# Reading an antibody interface on a Roadblock/LAMTOR2 domain

The starting design is an antibody Fv against a bacterial Roadblock/LAMTOR2 domain-containing protein. Its heavy chain lies against the target's strands, its light chain reaches a helix, and both meet at an arginine in a target loop.

Target sequence: MAETVGPARAGTEEAMDAAIIEEYAQKLRSAGAGASLVLLTRGGHELPARDVRTARDLVHLTHDGSETVVLQSEIVGIRLQGAGGVASKMGF

Starting design: VH: EVQLVQSGAEVKKPGESLKISCKGSGYSVTNSLIGWVRQMPGKGLEWMGIIVLQNSIIRYSPSFQGQVTISADKSITTAYLQWSSLKASDTAMYYCARENLSIGYQYHHWGQGTLVTVSS VL: DIVMTQTPLSSPVTLGQPASISCRSSQSVVNYWGDIHLYWLQQRPGQPPRLLIYEGSNRYSGVPDRFSGSGAGTDFTLKISRVEAEDVGVYYCMQFLRAPDTFGGGTKVEIK

Predicted complex (target, then binder):
């Protein structure tokens, strides 16, 4: 299983642009049933997601019936995993 | 059926406090966003802010930041809009509206409105 | 803030004739995927607003097919193909791509 490494996990100044989060949500849509996203928060927590939507500076995550909403400013990294052996992508 | 029922009309004097409510039914707390919208007499709609019922994340419009308090009691699926000291300029109709975050924007529902009149 | 500009402010229309309402945003209300974060709302006299069109062009449940939405990017149009008496009211566009949510100034549709 190959993973795509997202941007650096570093400090609060590196909050992820909504456009990048949306790009990865689109990649997930194309990747097939076994794939998921993992979003990295400022505190180092990883949030799995099978669906991600953004609006109003909020990120709504859905994973196997669980739903989580976080501030977009808390997201500092994102990766796609479980995409059928696709090689990892460093950065964007 | 999704319903949003707001508290009844209020007649108040300047300086008084007020808390109005928006009680929901027919939807899950975990995927609901409740927004508050002001409509001054004869004017258009103004977004005041939102609350995510699941975890009480709140976003205010800059125009209303510090002017009102948005809150919720998710055990009874109710959102609130509150003033600590009303002004005559707070006279308006106040609407709540709900969106279902899980399936996008298909369940955009509005309450019936609460008329707040603030006069001496 | 994304500014939403509606024209006309007032649209008096002969019963049975079409109406067209324009909404222009100061920046795109379309996300990276192409999802349009724009609603059209109707407010009949004395009533709360109700959703007519979501995602720029999709009619909400129960909305008659004489209402249609179109547009992309920053320019959107709501059309009523044949105005009926029940269509009197004020129409608003609304964006929710970026906080704060913002509304157009409204277009009053009335029968002349």
């Amino acid at each position: 299983m190959a993973e795509t490494v997202g941007p650096a996990r570093a400090g609060t100044e590196e909050a992820m642009d909504a456009a990048i989060i949306e790009e990865y949500a689109q990649k997930l849509r194309s990747a097939g049933a076994g794939a998921s996203l993992v979003l990295l928060t400022r505190g180092g927590h990883e949030l799995p997601a099978r669906d991600v939507r953004t609006a109003r500076d909020l990120v709504h995550l859905t994973h196997d019936g669980s739903e989580t909403v976080v501030l977009q400013s808390e997201i500092v990294g994102i990766r796609l995993q479980g995409a059928g052996g696709v090689a990892s992508k460093m950065g964007f | 059926e999704v319903q949003l029922v707001q508290s009844g009309a209020e007649v108040k004097k300047p300086g008084e406090s007020l808390k109005i409510s928006c009680k929901g039914s027919g939807y899950s707390v975990t995927n609901s966003l409740i927004g508050w919208v002001r409509q001054m007499p004869g004017k258009g709609l103004e977004w005041m802010g939102i609350i995510v019922l699941q975890n009480s994340i709140i976003r205010y419009s800059p125009s209303f930041q510090g002017q009102v308090t948005i809150s919720a009691d998710k055990s009874i699926t109710t959102a609130y809009l509150q003033w600590s000291s009303l002004k005559a300029s707070d006279t308006a109709m106040y609407y709540c509206a709900r969106e279902n975050l899980s399936i996008g924007y298909q369940y955009h529902h509005w309450g019936q409105g609460t008329l707040v009149t603030v006069s001496s | 803030d994304i500014v939403m500009t509606q024209t006309p402010l007032s649209s008096p229309v002969t019963l049975g004739q079409p109406a067209s309402i324009s909404c222009r945003s100061s920046q795109s209300v379309v996300n990276y995927w192409g999802d349009i974060h724009l609603y059209w709302l109707q407010q009949r006299p004395g009533q709360p607003p109700r959703l007519l069109i979501y995602e720029g062009s999709n009619r909400y449940s129960g909305v008659p097919d004489r209402f249609s939405g179109s547009g992309a990017g920053t320019d959107f149009t709501l059309k009523i193909s044949r105005v009926e008496a029940e269509d009197v009211g004020v129409y608003y566009c609304m964006q929710f791509l970026r906080a704060p949510d913002t509304f157009g100034g409204g277009t009053k549709v009335e029968i002349k």

Every structure here is a computer model, and every binding effect is predicted from those models, not measured. Antibody residues are labelled heavy or light, and numbering runs sequentially along each chain. Each mutant is built on and compared with the baseline, the best design so far.

## CDR-H1, CDR-H2 and CDR-L1

Problem: Heavy N31 grazes target E67, and heavy N55 hydrogen-bonds to the backbone of target V69. What do heavy N31D and N55S do together?

Solution: The mutant is a poorer predicted binder, with no reliable pose. Aspartate may repel target E67, or serine may be too short to reach the backbone. The start remains the baseline.

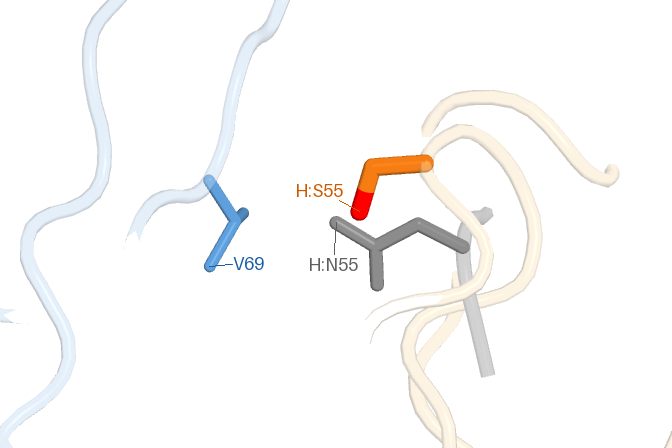
Heavy N55S near target V69, with the old side chain gray, the new one orange and target residues blue. Here and below, any dashes link polar atoms that lie close in one sampled model; the text goes by what most predictions agree on, which may be fewer bonds.

Problem: Light Y32 rests against target E22 and E23, and its backbone hydrogen-bonds to the former. How does light Y32K fare?

Solution: Predicted binding is about the same, so tyrosine stays. Lysine only brushes target A19 and E23, while light W33 trades target A25 and R29 for E23. Nearby acids do not guarantee a salt bridge.

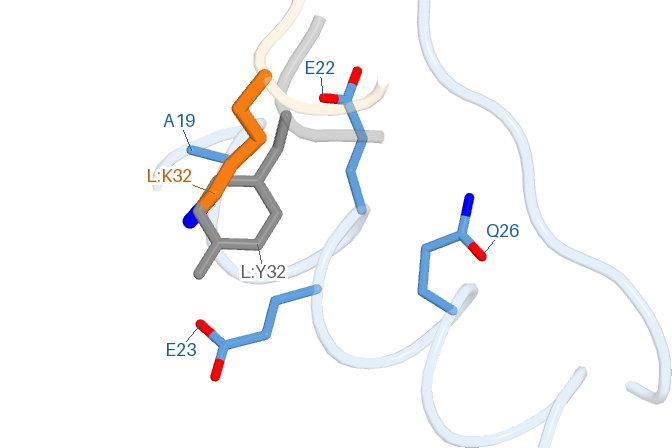
Light Y32K beside target A19, E22, E23 and Q26.

## The target loop and its flanking strands

Problem: Heavy L101 lies against target H60, and light D101 touches target R56 and forms a salt bridge with it. What follows from heavy L101S with light D101R?

Solution: A large predicted loss, and both are dropped. No dependable pose emerges, but serine offers less packing surface, and arginine would put like charges together. Either could be responsible.

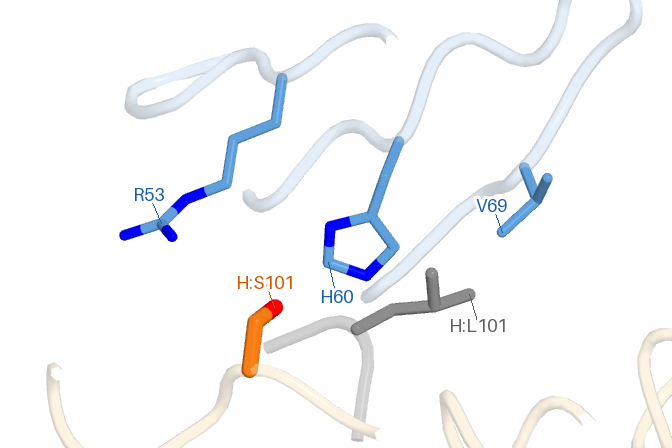
Heavy L101S, laid onto the baseline's pose, with target R53, H60 and V69.

Problem: Heavy S102 hydrogen-bonds to target E67. What does heavy S102R do?

Solution: Predicted binding hardly moves, and serine stays. Arginine forms a salt bridge with the same glutamate, perhaps an even trade once the cost of immobilizing a long side chain is paid.

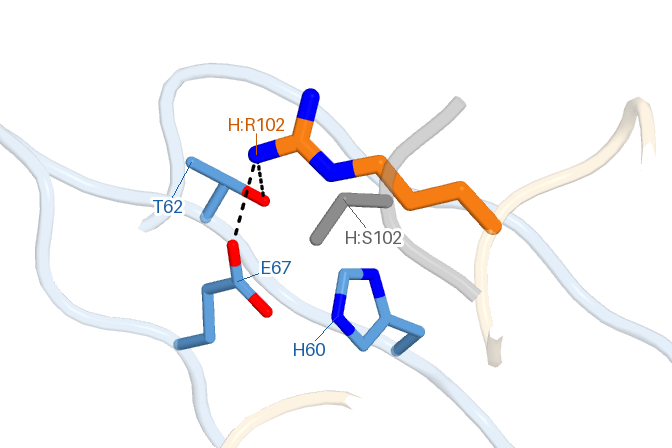
Heavy S102R with target H60, T62 and E67.

Problem: Heavy I57 sits on target V69, V70 and L71, while light A99 touches target R56. What happens with heavy I57W and light A99Q?

Solution: This is a far poorer predicted binder, and the baseline holds. The mutant cannot be placed with confidence. Both side chains grow, so crowding is a plausible cause.

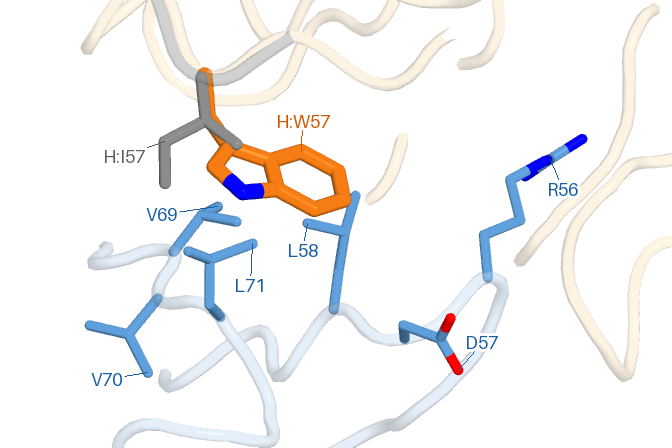
Heavy I57W, laid onto the baseline's pose, with target R56, D57, L58 and V69 to L71.

Problem: Heavy Y105 skims target A55, and light L97 shares a backbone-to-backbone hydrogen bond with target R56. How do heavy Y105F and light L97K compare?

Solution: They bring a predicted gain, and both enter the baseline. Heavy F105 nestles against target R53, A55, L58 and H60, light K97 keeps the backbone bond, and light W33 adds target V52 and R53. Losing the hydroxyl may let the ring settle closer, though neither mutation is tested alone.

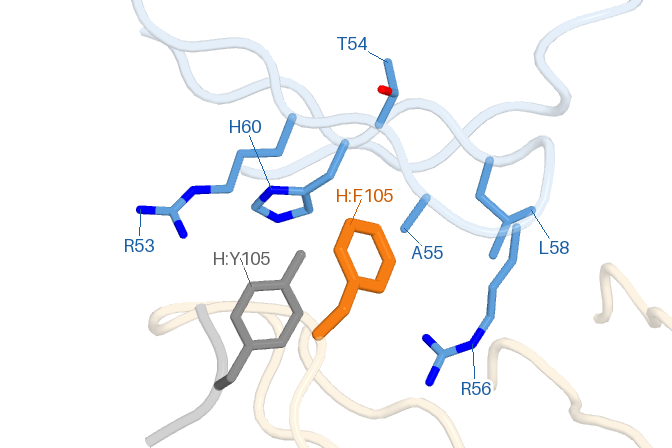
Heavy Y105F with target R53 to R56, L58 and H60, the old binder laid onto the new pose.

Problem: Heavy R59 forms a salt bridge with target D57 and touches target L71, while heavy E99 pairs with target R56. What comes of heavy R59W and E99F?

Solution: The predicted loss is large, so neither is kept. There is no trustworthy pose, but aromatic rings cannot form those two salt bridges, which probably matters.

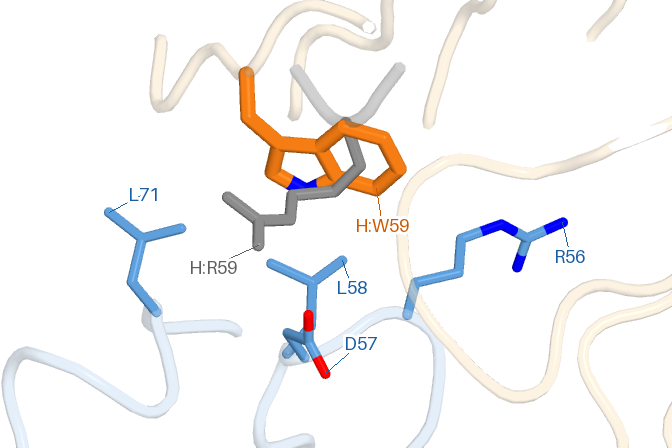
Heavy R59W with target R56, D57, L58 and L71.

## The helix and the strand backbone

Problem: Light W33 spreads over target A25, Q26, R29, V52 and R53. What is the effect of light W33S?

Solution: The mutant is a better predicted binder and becomes the baseline. Serine hydrogen-bonds to the backbone of target E22, and light N31 now touches that residue too. A small polar side chain may let the loop fit the helix more comfortably, despite tryptophan's broad contact.

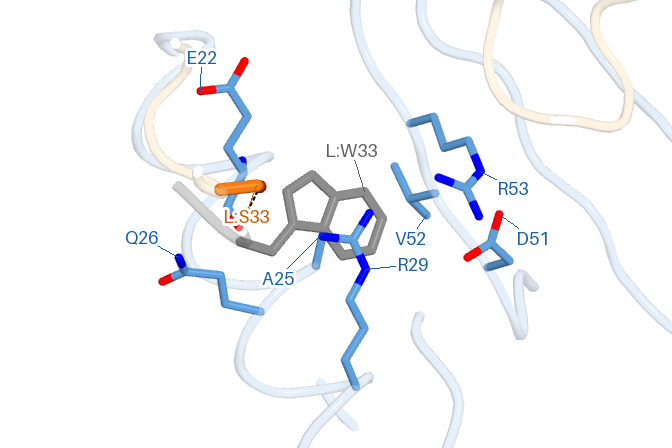
Light W33S with target E22, A25, Q26, R29 and D51 to R53.

Problem: Heavy N55 hydrogen-bonds to the backbone of target V69. Where does heavy N55F lead?

Solution: To a predicted loss, so asparagine stays. Phenylalanine scarcely reaches target V69, heavy Q54 loses its bonds to the target backbone at E67 and V69, and heavy I57 leaves target V70. The amide probably anchors this loop to the strand, which also fits the earlier mutant containing heavy N55S.

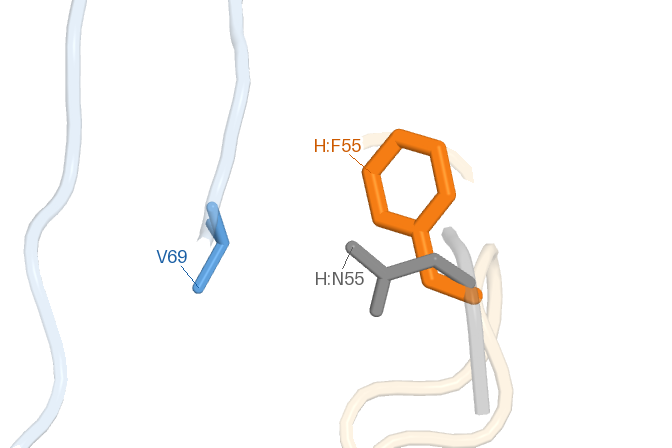
Heavy N55F beside target V69.

Problem: Heavy S102 bonds to target E67, and light S33 to the backbone of target E22. What if heavy S102Y and light S33H are combined?

Solution: A much poorer predicted binder results, and both serines remain. Tyrosine touches target R53 and H60, hydrogen-bonding to the latter, while histidine bonds to target R29 and the backbone of target V52. Heavy Q54 loses its bond to target V69. The new contacts may not repay those they displace.

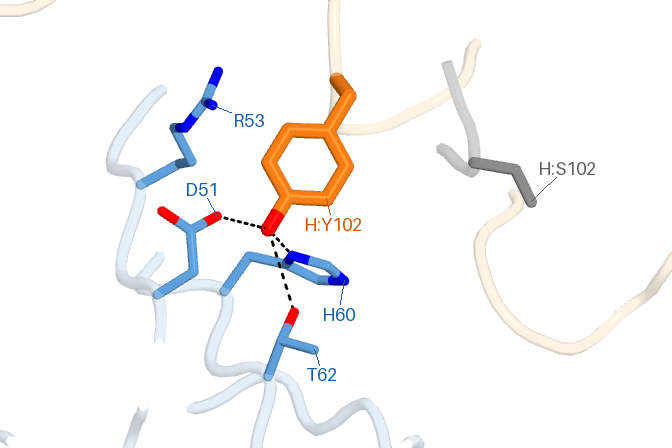
Heavy S102Y with target D51, R53, H60 and T62, the old binder laid onto the new pose.

## CDR-H3, CDR-L3 and their neighbors

Problem: Heavy F105 covers target R53, T54 and A55, while light R98 grazes target R56. What do heavy F105L and light R98L yield?

Solution: A predicted tie, leaving the baseline in place. Heavy L105 has no steady contact, and light L98 still only grazes target R56. Heavy I50 now meets target R56, and heavy L101 meets target E67 and V69, which may compensate.

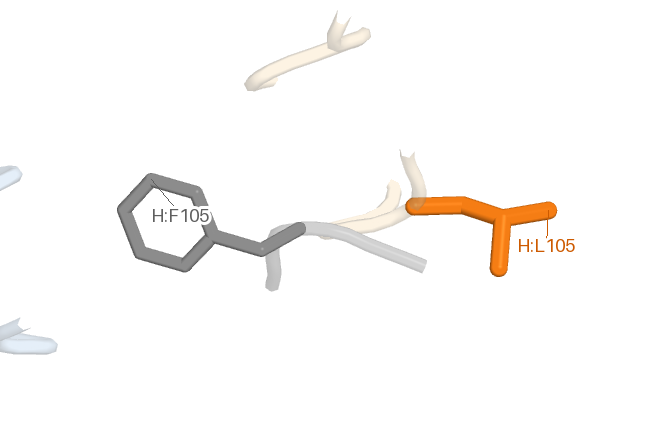
Heavy F105L, the old binder laid onto the new pose, with no target residue near enough to draw.

Problem: Heavy I57 rests on target V70 and L71, and light A99 on target R56. How does heavy I57F with light A99Y turn out?

Solution: The pair is discarded after a large predicted loss. Phenylalanine contacts target L58 and L71, and tyrosine target R56 and D57. Heavy Q54 loses its bond to target V69, and heavy F105 leaves target R53. As before at these positions, added bulk may unseat neighbors.

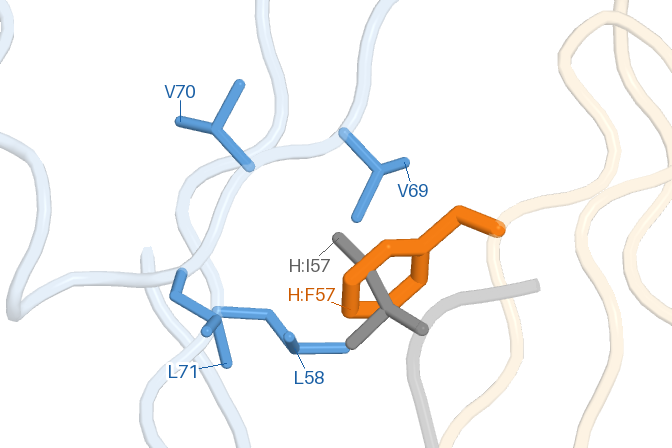
Heavy I57F with target L58, V69, V70 and L71.

Problem: Heavy G104 brushes target R53, and light D101 holds its salt bridge with target R56. What about heavy G104Y with light D101W?

Solution: The mutant is a far poorer predicted binder and is set aside without a convincing pose. Both mutants lacking light D101 fare badly, suggesting its charge matters, although each carries a second mutation.

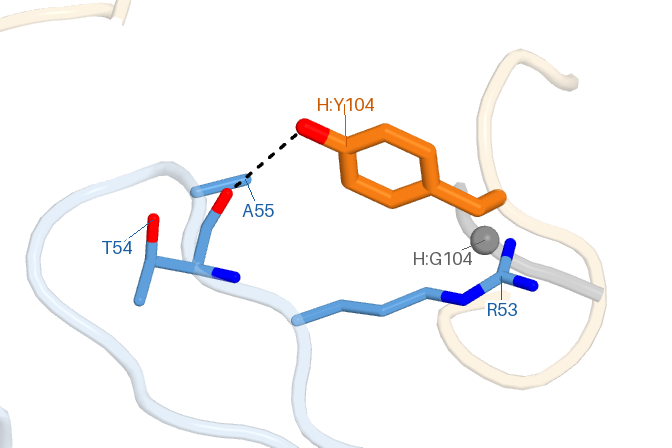
Heavy G104Y with target R53, T54 and A55.

Problem: Heavy L101 meets target H60 through packing and a backbone hydrogen bond, while light F96 lies on target A55 and R56. What do heavy L101M and light F96N produce?

Solution: A better predicted binder, which becomes the baseline. Methionine contacts target H60 and V69, and its backbone bonds to target R53. Light N96 makes a backbone-to-backbone bond with target R56, against which heavy W47 and I50 now settle. Heavy Q54 trades its bond to target V69 for one to T68, heavy R59 leaves target L71, and light S33 loses its bond to target E22. A snugger fit around target R56 may explain the gain, but the credit cannot be divided.

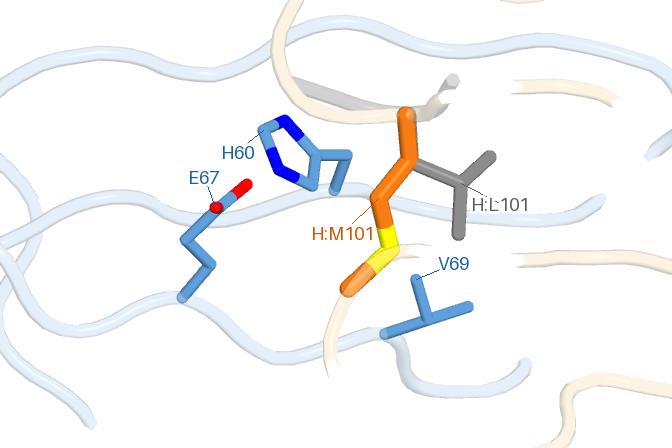
Heavy L101M with target H60, E67 and V69.

Problem: Heavy R59 pairs with target D57 and touches target L58, while heavy M101 contacts target R53, H60 and V69. How do heavy R59H and M101K fare?

Solution: They give a predicted loss and are not kept. Histidine bonds to the backbone of target R56, and lysine lies along target H60, E67 and V69 without a salt bridge. Heavy L33 gains target H60, but heavy Q54 loses its bond to target T68. Leaving target D57 without its charge partner may contribute.

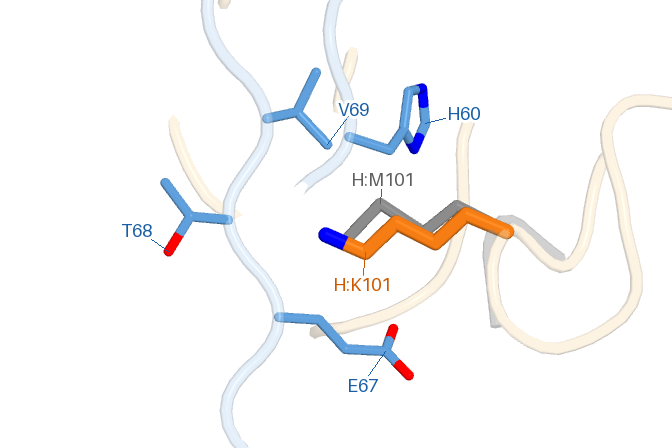
Heavy M101K with target H60, E67, T68 and V69.

## The whole interface

The best design carries heavy L101M and Y105F with light W33S, F96N and L97K. It is a far better predicted binder than the start, with a confidently modelled interface.

Final design: VH: EVQLVQSGAEVKKPGESLKISCKGSGYSVTNSLIGWVRQMPGKGLEWMGIIVLQNSIIRYSPSFQGQVTISADKSITTAYLQWSSLKASDTAMYYCARENMSIGFQYHHWGQGTLVTVSS VL: DIVMTQTPLSSPVTLGQPASISCRSSQSVVNYSGDIHLYWLQQRPGQPPRLLIYEGSNRYSGVPDRFSGSGAGTDFTLKISRVEAEDVGVYYCMQNKRAPDTFGGGTKVEIK

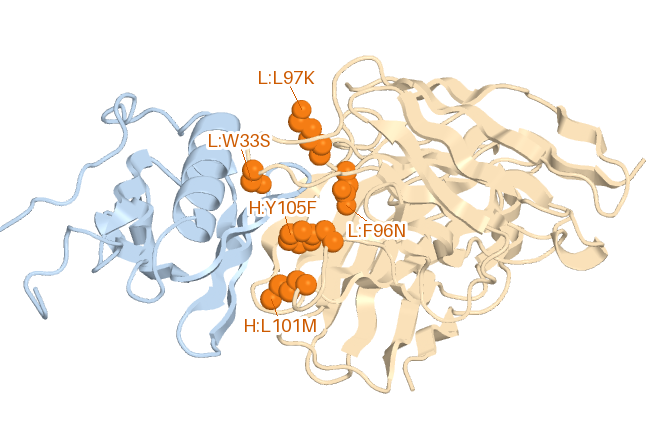
The final complex, with the target pale blue, the binder pale orange and side chains that differ from the start as orange spheres.

The predictions favor enclosing target R56 with acids at heavy 99 and light 101, packing from heavy W47, heavy I50 and a small light A99, and backbone bonds from light 96 and 97. Next door, heavy R59 supplies the positive charge for target D57.

Along the strands, they favor hydrogen-bonding amides at heavy 54 and 55, with hydrophobic side chains at heavy 57, 101 and 105. At the helix, small polar serine is preferred to tryptophan at light 33.

They argue against removing the salt bridges to the target loop, placing phenylalanine at heavy 55, or enlarging heavy 57 and light 99 together. The preferences at heavy 55 and light 33 rest on single mutations, while the others are less certain inferences from paired mutations and modelled contacts.